The starting design is an antibody Fv, a heavy chain (HC) paired with a light chain (LC), set against the strands and loops of a DUF3006 domain-containing protein from Halalkalibacter oceani.

Target sequence: MKAVIDRIVDQAFVVLLVGTEEKEMIFPKEAFSFPVKEGLQLDIELAGDQLLRAKKADTPNKADPLERLRKRQHSRYKRKER

Starting design: VH: QVQLVQSGAEVKKPGASVKVSCKASGYTFSNGLISWVRQAPGQGLEWMGVILGSDATRYAQKLQGRVTMTTDTSTSTAYMELRSLRSDDTAVYYCARYHRNANAVWGQGTTVTVSS VL: DIQMTQSPSSLSASVGDRVTITCRASEDISDYLSWYQQKPGKAPKLLIYAASKLQTGVPSRFSGSGSGTDFTLTISSLQPEDFATYYCQQTYQPSTFGQGTKLEIK

In silico complex, binder last:
């Protein structure tokens, strides 16, 4: 399933927006075998609240400033608990 | 509603330990970050560390070796233990839940007094 | 460690005044900055997150601006309930708070 890195808190905790509902999920930075950065697109596998696997997805569209803005707006506007 | 309820006030002697609890409700505890912040009388806020509900932690460097943060997911409770207490550890201790890029919900605070 | 320096440390103002408080980070923290209000004997209350975004339920007279190292909290028309101490916090690296700004009635 798809996810995006919304933010990295205290250089230690990766905040993901997961799936089409953009559910906020948080994992330790050590759960990722690759360098993590805000905005990185991922393919992930979950077992309940556990992260089984994560991979980098396709490179984000470089010429799409609306996509970058939309991701930041999504983290703000998706604050509701679902 | 997200709510954090902390344990009651503590009076301790130097050299003792204190363990403060923070019971969470209204969200999925295993996915949440709980920060611990303290405030000495008349002073500013001091970050102590943060724990993920699955027990991954980061501590403030000055407290490394004296602080332990843990969780009990069955009771949705976070704990902060501070050992080898000194008089300058006298403070109000807060827990807070990180949400929407900041500490959006705070516990009521726990006063810890360290005196001879 | 990222040091957060607030200015001023204290100020006096009248109801209706426009108030500006600044926070400077010792390193670039992007927009990983939040502002809190604290009244005596109470827990801090979140006002602004991600440098400029207003927390739900916070009056629109509060606003935040800045990115990188220089950040500002503005109260456009001071109300009696706004007399408090204000803190900034960074979460880009292991977290630190500014030393606080006490806002007093003139």
């Amino acid at each position: 399933m798809k996810a995006v890195i919304d933010r990295i808190v205290d250089q230690a905790f990766v905040v993901l927006l997961v799936g089409t509902e953009e559910k906020e999920m948080i994992f330790p930075k050590e759960a990722f075998s690759f360098p993590v950065k805000e905005g990185l697109q991922l393919d992930i596998e979950l077992a309940g609240d556990q992260l089984l696997r994560a991979k980098k997805a396709d490179t984000p569209n470089k010429a799409d400033p609306l996509e970058r803005l939309r991701k930041r707006q999504h983290s703000r506007y998706k604050r509701k608990e679902r | 509603q997200v709510q954090l309820v902390q344990s009651g006030a503590e009076v301790k002697k130097p050299g003792a330990s204190v363990k403060v609890s923070c019971k969470a409700s209204g969200y999925t505890f295993s996915n949440g970050l709980i920060s611990w912040v303290r405030q000495a009388p008349g002073q500013g806020l001091e970050w102590m560390g943060v724990i993920l509900g699955s027990d991954a932690t980061r501590y403030a460097q000055k407290l490394q070796g004296r602080v332990t943060m843990t969780t009990d997911t069955s009771t949705s409770t976070a704990y902060m233990e501070l050992r080898s207490l000194r008089s300058d550890d006298t403070a109000v201790y807060y827990c807070a839940r990180y949400h929407r890029n900041a500490n959006a919900v705070w516990g009521q605070g726990t006063t810890v007094t360290v005196s001879s | 460690d990222i040091q957060m320096t607030q200015s001023p440390s204290s100020l006096s103002a009248s109801v209706g005044d426009r108030v500006t408080i600044t926070c400077r980070a010792s390193e670039d923290i992007s927009d990983y900055l939040s502002w809190y209000q604290q009244k005596p004997g109470k827990a801090p209350k979140l006002l602004i997150y991600a440098a400029s975004k207003l927390q739900t339920g916070v009056p629109s007279r509060f606003s935040g601006s800045g990115s990188g190292t220089d950040f500002t909290l503005t109260i456009s028309s001071l109300q009696p309930e706004d007399f408090a101490t204000y803190y900034c916090q960074q979460t880009y690296q292991p977290s630190t708070f500014g030393q606080g700004t006490k806002l007093e009635i003139k």

Numbering runs sequentially along each chain. Binder residues carry HC or LC, and unmarked residues belong to the target. Every structure and binding effect here is computed, not measured.

HC L33, HC V50, HC L52 and HC A56 cover a hydrophobic patch made of V9, F13, I26, F27 and P28. HC CDR1 hydrogen-bonds to D49, and HC CDR3 to R7 and E24. LC D31 forms a salt bridge with R7, LC Y32 hydrogen-bonds to E38 and the I8 backbone, and LC CDR3 meets D10 and Q11.

## Light-chain polar groups

Do three LC swaps, D to N at position 31, Y to F at 32 and S to G at 95, improve predicted affinity? No, it is far poorer, and the model cannot place the binder reliably. The first swap removes the charge that pairs with R7, and the second the hydroxyl available to I8 and E38. Both are plausible causes. LC S95 bonds to D10 through backbone, which glycine retains.

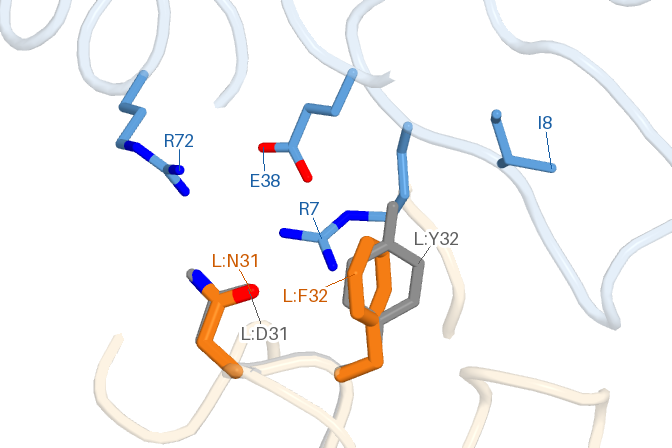
LC Y to F at 32 and D to N at 31, overlaid on the earlier pose near R7, I8 and E38, with old side chains gray, new ones orange and target residues blue. In every panel, a dashed line is a polar contact in that particular model; some don't hold up in repeat predictions, and the text doesn't count them.

## An acid in HC CDR1

In the model, do HC L to E at position 33, HC R to Y at 58 and LC A to V at 50 tighten or loosen the complex? They loosen it greatly, leaving no dependable pose. HC R58 and LC A50 only graze the target, whereas HC L33 rests on V9, F13 and I26. Burying a charge there is the likeliest problem.

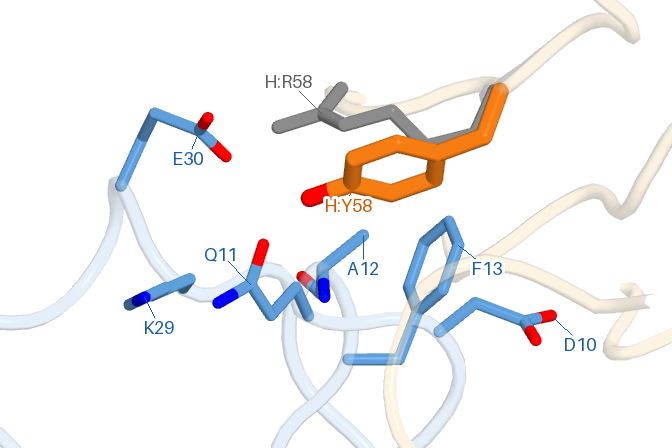
HC R to Y at 58, overlaid on the earlier pose near D10, A12 and F13.

## Larger side chains

Would the binder bind better or worse after HC A to I at position 56, T to K at 57 and N to W at 101, plus LC Q to R at 93? Neither, it is predicted to be similar. HC I56 keeps F13 and P28, while HC K57 makes no lasting contact. HC W101 still touches R7 but bonds to D6 instead. LC R93 and the LC Y92 backbone gain bonds to Q11 as LC S95 loses D10, so the changes may cancel.

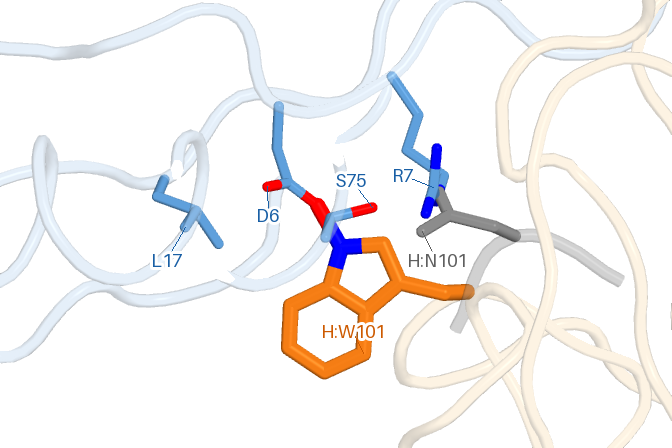
HC N to W at 101, beside D6 and R7.

## Reshaping the heavy-chain surface

Do HC L to I at position 33, R to L at 58, R to Y at 97 and Y to L at 98 improve modelled affinity? No, it is poorer. HC L58 gains contact with D10 and F13, HC L98 keeps V9, and HC Y97 stays clear. But HC I33 misses V9, and as the binder shifts, HC A56 leaves F13 and HC N101 loses its R7 bond. Hydrophobicity alone seems insufficient without the matching shape.

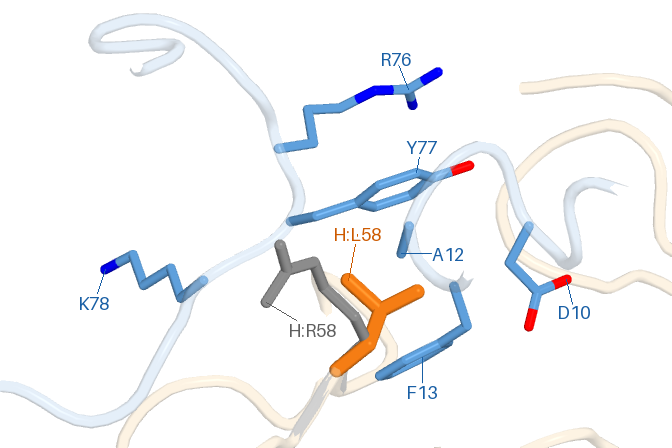
HC R to L at 58 near D10, A12 and F13, with the old binder overlaid on the new pose.

## Around I8 and D10

Does the modelled complex tighten or loosen with HC R to Y at position 58 and LC Y to M at 32, T to D at 91 and S to T at 95? It loosens. In a shifted pose, HC Y58 meets D10 and A12, LC D91 touches V9, and LC T95 adds a bond to D10. LC M32 keeps R7 but loses the bonds to I8 and E38, which may outweigh those gains.

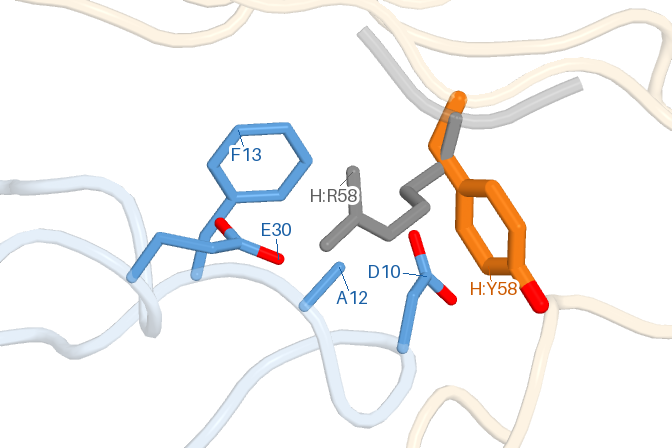
HC R to Y at 58, beside D10, A12 and F13.

## A ring in HC CDR2

Should binding be better or worse after HC L to F at position 52, HC R to Q at 97 and LC Y to Q at 49? Much worse, the model suggests, and the placement becomes uncertain. Of the original residues, only HC L52 steadily touches the target, fitting against F13, I26, F27 and P28. A rigid ring may be too bulky there.

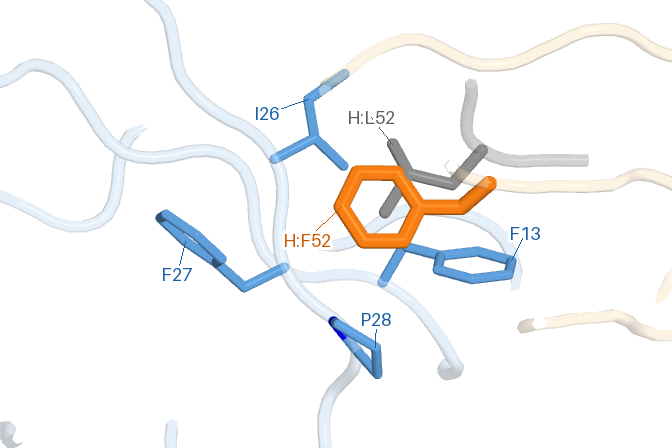
HC L to F at 52, beside F13, I26, F27 and P28.

## Both sides of the interface

Is predicted affinity higher than the running best's with HC L to G at position 33, HC V to L at 50 and LC Y to E at 32? No, it is far lower, and no convincing pose emerges. Glycine strips away the side chain covering V9, F13 and I26, leucine may crowd F13, and glutamate replaces a hydrogen-bond partner of E38 with a like charge. Any of these could contribute.

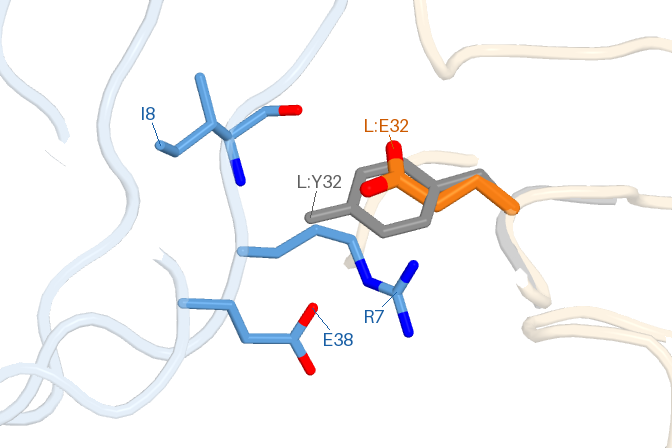
LC Y to E at 32, overlaid on the earlier pose near R7, I8 and E38.

## Two heavy-chain arginines

Do HC R to K at position 58, HC R to Q at 97 and LC S to N at 95 tighten or loosen the computed complex? Neither, it is about unchanged. HC K58 settles against A12 and F13, LC N95 bonds to D10, and HC Q97 stays away. The binder shifts, gaining a backbone bond from LC Y92 to Q11 but losing HC A56's contact with F13 and HC N101's bond to R7.

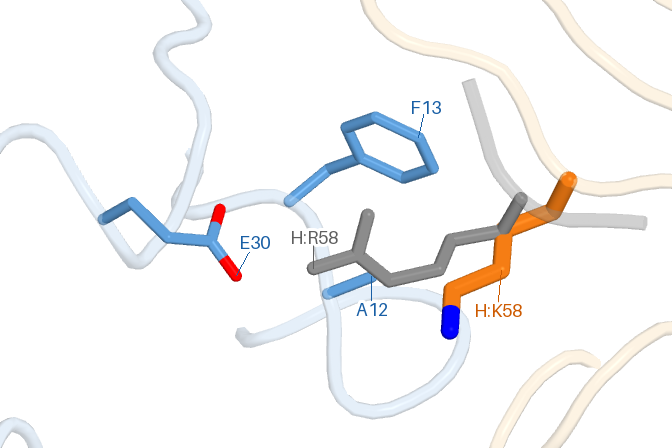
HC R to K at 58, beside A12 and F13.

## Aromatics in three loops

Would binding be better or worse after HC A to F at position 56, HC R to H at 97 and LC D to Y at 31? Far worse, by prediction. LC Y31 merely brushes R7, where aspartate made a salt bridge. HC F56 keeps P28 but not F13, and HC H97 stays clear. The pose moves, costing HC L33 its V9 contact and HC H99 its E24 bond, so both chains appear to suffer.

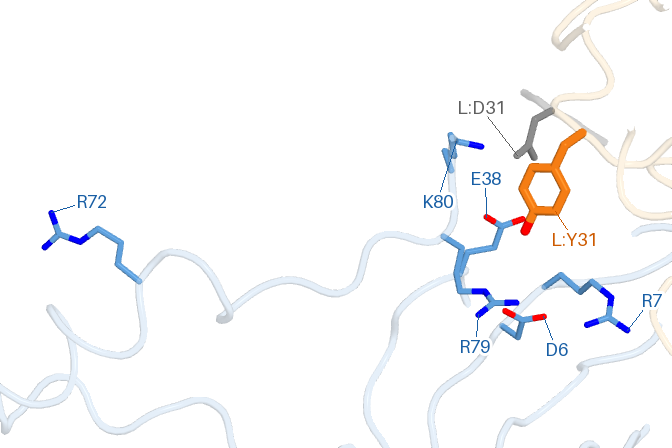
LC D to Y at 31, near D6, R7, E38 and R79.

## The two CDR2 loops

Do HC G to S at position 53 and R to K at 58, with LC S to D at 52 and K to N at 53, improve computed affinity? Yes, and all four swaps enter the running best. HC K58 rests on A12, while HC S53 makes no steady contact. LC D52 now meets K78, and LC N53 skims K78 and R79. A more negative LC CDR2 plausibly suits this basic tail, though no swap is tested alone.

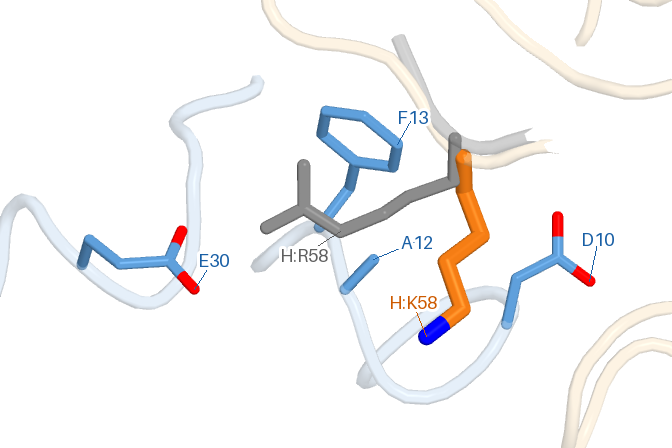
HC R to K at 58, near D10, A12 and F13.

## Charges near the tail

In the model, do HC R to K at position 100, LC D to G at 31 and LC D to Y at 52 tighten or loosen the complex? They loosen it sharply. LC D31 pairs with R7 and K78 in the running best, and LC D52 touches K78, but neither replacement holds any contact. HC K100 touches E24 yet loses the backbone bond to it and the contact with R82. Removing two acids near basic residues probably matters.

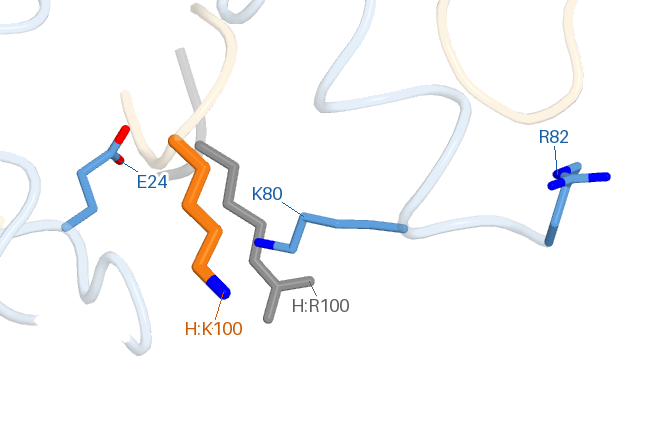
HC R to K at 100, near E24, K80 and R82.

## A longer acid

Would the binder fare better or worse after LC S to Q at position 30, D to E at 31 and D to T at 52? Worse, according to the model. LC Q30 only grazes E38, as serine does, and LC T52 loses K78. LC E31 keeps the charge yet loses the salt bridges, suggesting that side-chain length matters too.

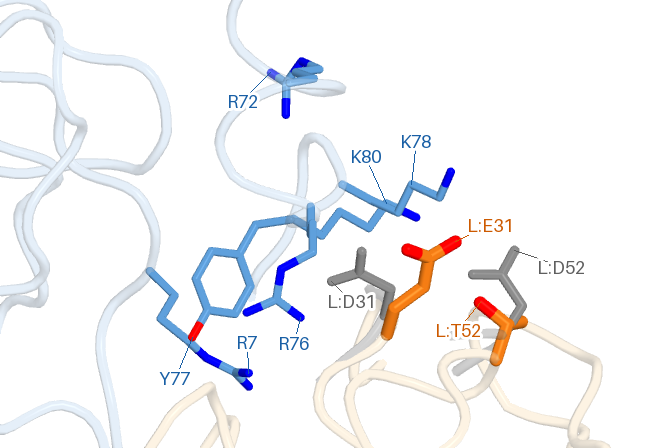
LC D to E at 31 and D to T at 52, near R7, R76 and K78.

## Added bulk on both chains

Do HC L to Y at position 33, HC T to M at 57 and LC Y to W at 49 raise predicted affinity? No, it falls steeply, and the model finds no trustworthy arrangement. HC T57 and LC Y49 have little or no contact to lose. Suspicion falls on HC Y33, which may not fit leucine's space against V9, F13 and I26.

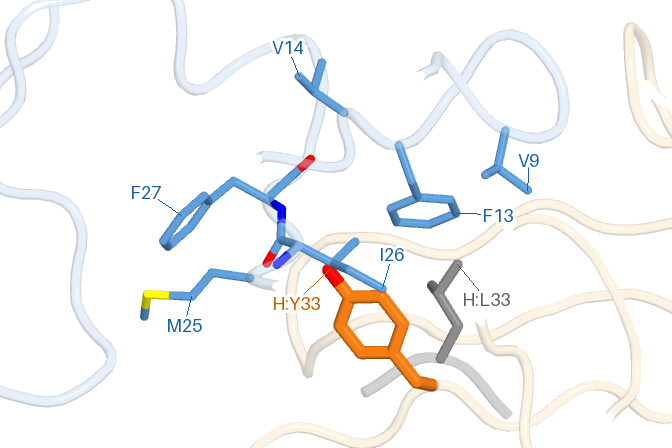
HC L to Y at 33, overlaid on the earlier pose near V9, F13 and I26.

## Moving a negative charge

Does the computed complex tighten or loosen with HC N to D at position 101, LC Y to F at 32 and LC D to N at 52? It loosens severely, and its geometry becomes unreliable. The hydroxyl serving I8 and E38 is again gone, as is the acid beside K78. HC D101 could pair with R7, asparagine's partner, but D6 lies close by.

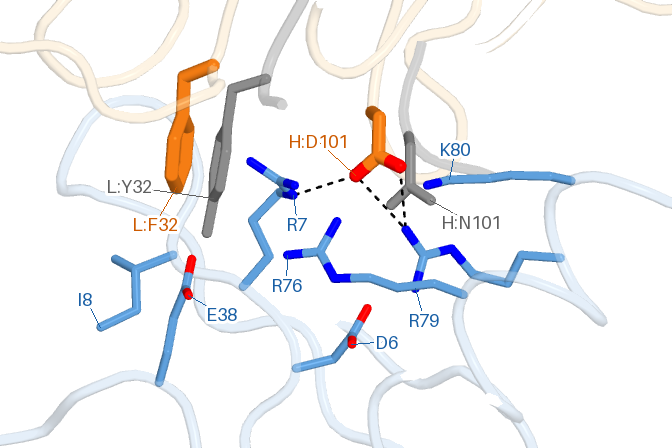
HC N to D at 101 and LC Y to F at 32, near D6, R7, I8 and E38.

## HC CDR2 with LC CDR3

Is binding expected to be better or worse after HC L to F at position 52, LC P to E at 94 and LC S to K at 95? Far worse, with no settled pose. Phenylalanine again replaces the leucine fitted against F13, I26, F27 and P28. Both LC swaps also put charges near D10, which may repel the glutamate, so the cause stays open.

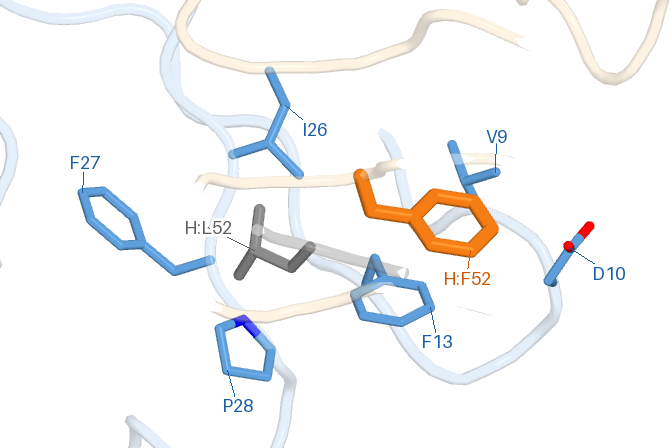
HC L to F at 52, beside F13, I26, F27 and P28.

## A leucine isomer

Do HC L to I at position 52, N to D at 101 and A to S at 104 improve modelled affinity? No, it is far poorer. HC I52, branching closer to the backbone, keeps F13 but loses I26, F27 and P28. HC D101 gains a salt bridge with R7 but sits near the like charge of D6. HC S104 stays clear, and HC R100 loses its backbone bond to E24. The new salt bridge apparently cannot offset these costs.

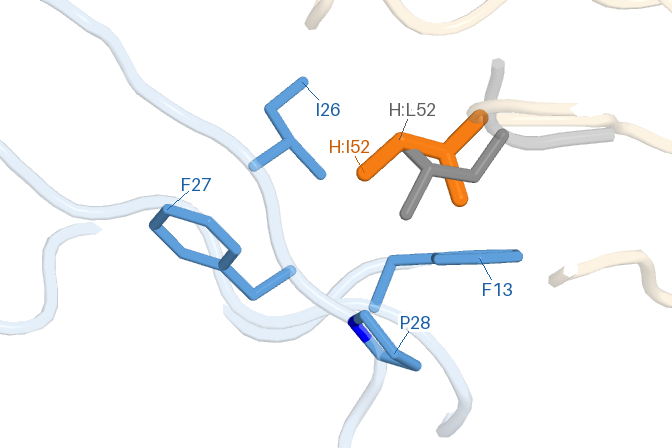
HC L to I at 52, beside F13, I26, F27 and P28.

## Glycines in HC CDR3

In the model, do HC N to G at position 101, HC A to G at 102 and LC Q to D at 93 tighten or loosen the complex? They tighten it, and all three join the running best. HC G101 gives up the R7 bond, HC G102 stays clear, and LC D93 keeps Q11. The binder shifts: HC Y98 reaches I26, HC K58 trades A12 for a bond to the D10 backbone, and LC Y92 bonds to Q11, while HC A56 leaves F13. Glycine's flexibility may permit this seating.

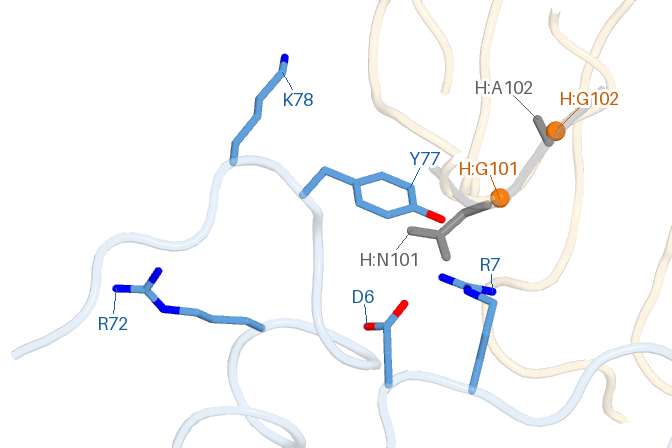
HC N to G at 101 and A to G at 102, near D6 and R7.

## Near E24 and D10

Would binding be better or worse after HC G to S at position 32, HC H to Y at 99 and LC P to S at 94? Better, the model predicts, and these swaps are kept. HC H99 by now scarcely reaches E24, whereas tyrosine lies against E24 and R79. LC S94 bonds to D10 through its backbone, perhaps using the amide hydrogen that proline lacks. HC S32 makes no steady contact, but in the shifted pose HC N31 gains F27 and a backbone bond with I26. These gains seem to outweigh LC D31's approach to E38.

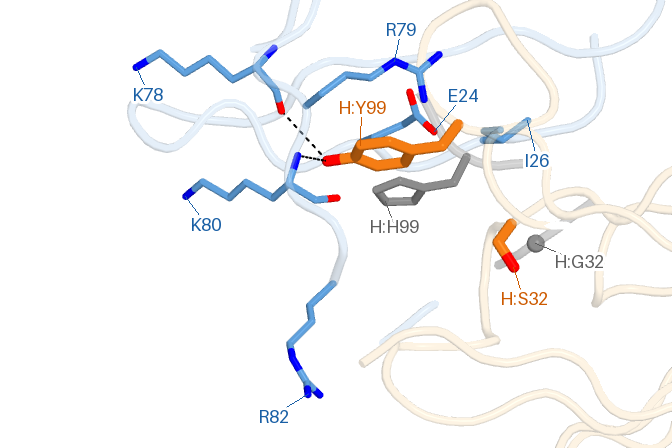
HC H to Y at 99 and G to S at 32, near E24, I26 and R79.

## What this target wants

That last design is the best overall, with a confidently modelled interface and far better predicted binding than the start.

Final design: VH: QVQLVQSGAEVKKPGASVKVSCKASGYTFSNSLISWVRQAPGQGLEWMGVILSSDATKYAQKLQGRVTMTTDTSTSTAYMELRSLRSDDTAVYYCARYYRGGNAVWGQGTTVTVSS VL: DIQMTQSPSSLSASVGDRVTITCRASEDISDYLSWYQQKPGKAPKLLIYAADNLQTGVPSRFSGSGSGTDFTLTISSLQPEDFATYYCQQTYDSSTFGQGTKLEIK

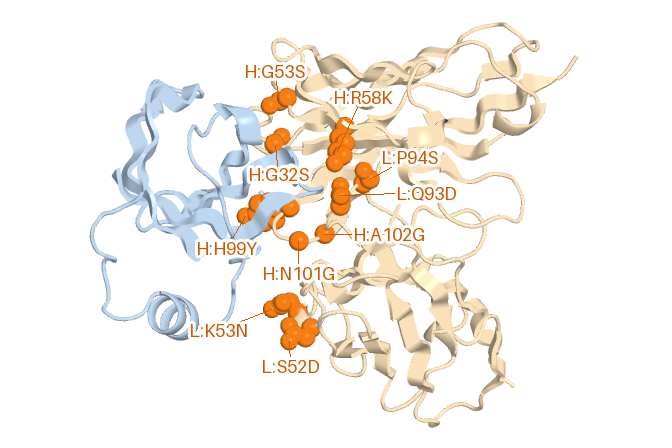
The whole final complex, with the target pale blue, the binder pale orange and side chains that differ from the start as orange spheres.

The predictions favor leucine at HC 33 and HC 52, supported by HC V50 and HC Y98, over the hydrophobic patch around F13 and I26. They favor a short acid at LC 31 for R7 and the basic tail, and tyrosine at LC 32 to bond with the I8 backbone. Every design altering one of those two leucines, LC D31 or LC Y32 fares worse, even with similar side chains, although other swaps always come along.

Around that core, the model favors backbone bonds from LC CDR3 to D10 and Q11, lysine at HC 58 for the D10 backbone, and HC N31 against I26, F27 and D49. HC Y99 and HC R100 engage E24 and the tail, where LC Y49 also meets Y77 and R79. Glycines at HC 101 and HC 102 and an acid at LC 52 belong to favored combinations, though their individual worth is unknown.

The predictions argue against charge, rings or cavities in place of the two leucines, against removing the LC Y32 hydroxyl or changing the charge or length of LC D31, and against an acid at HC 101 beside D6.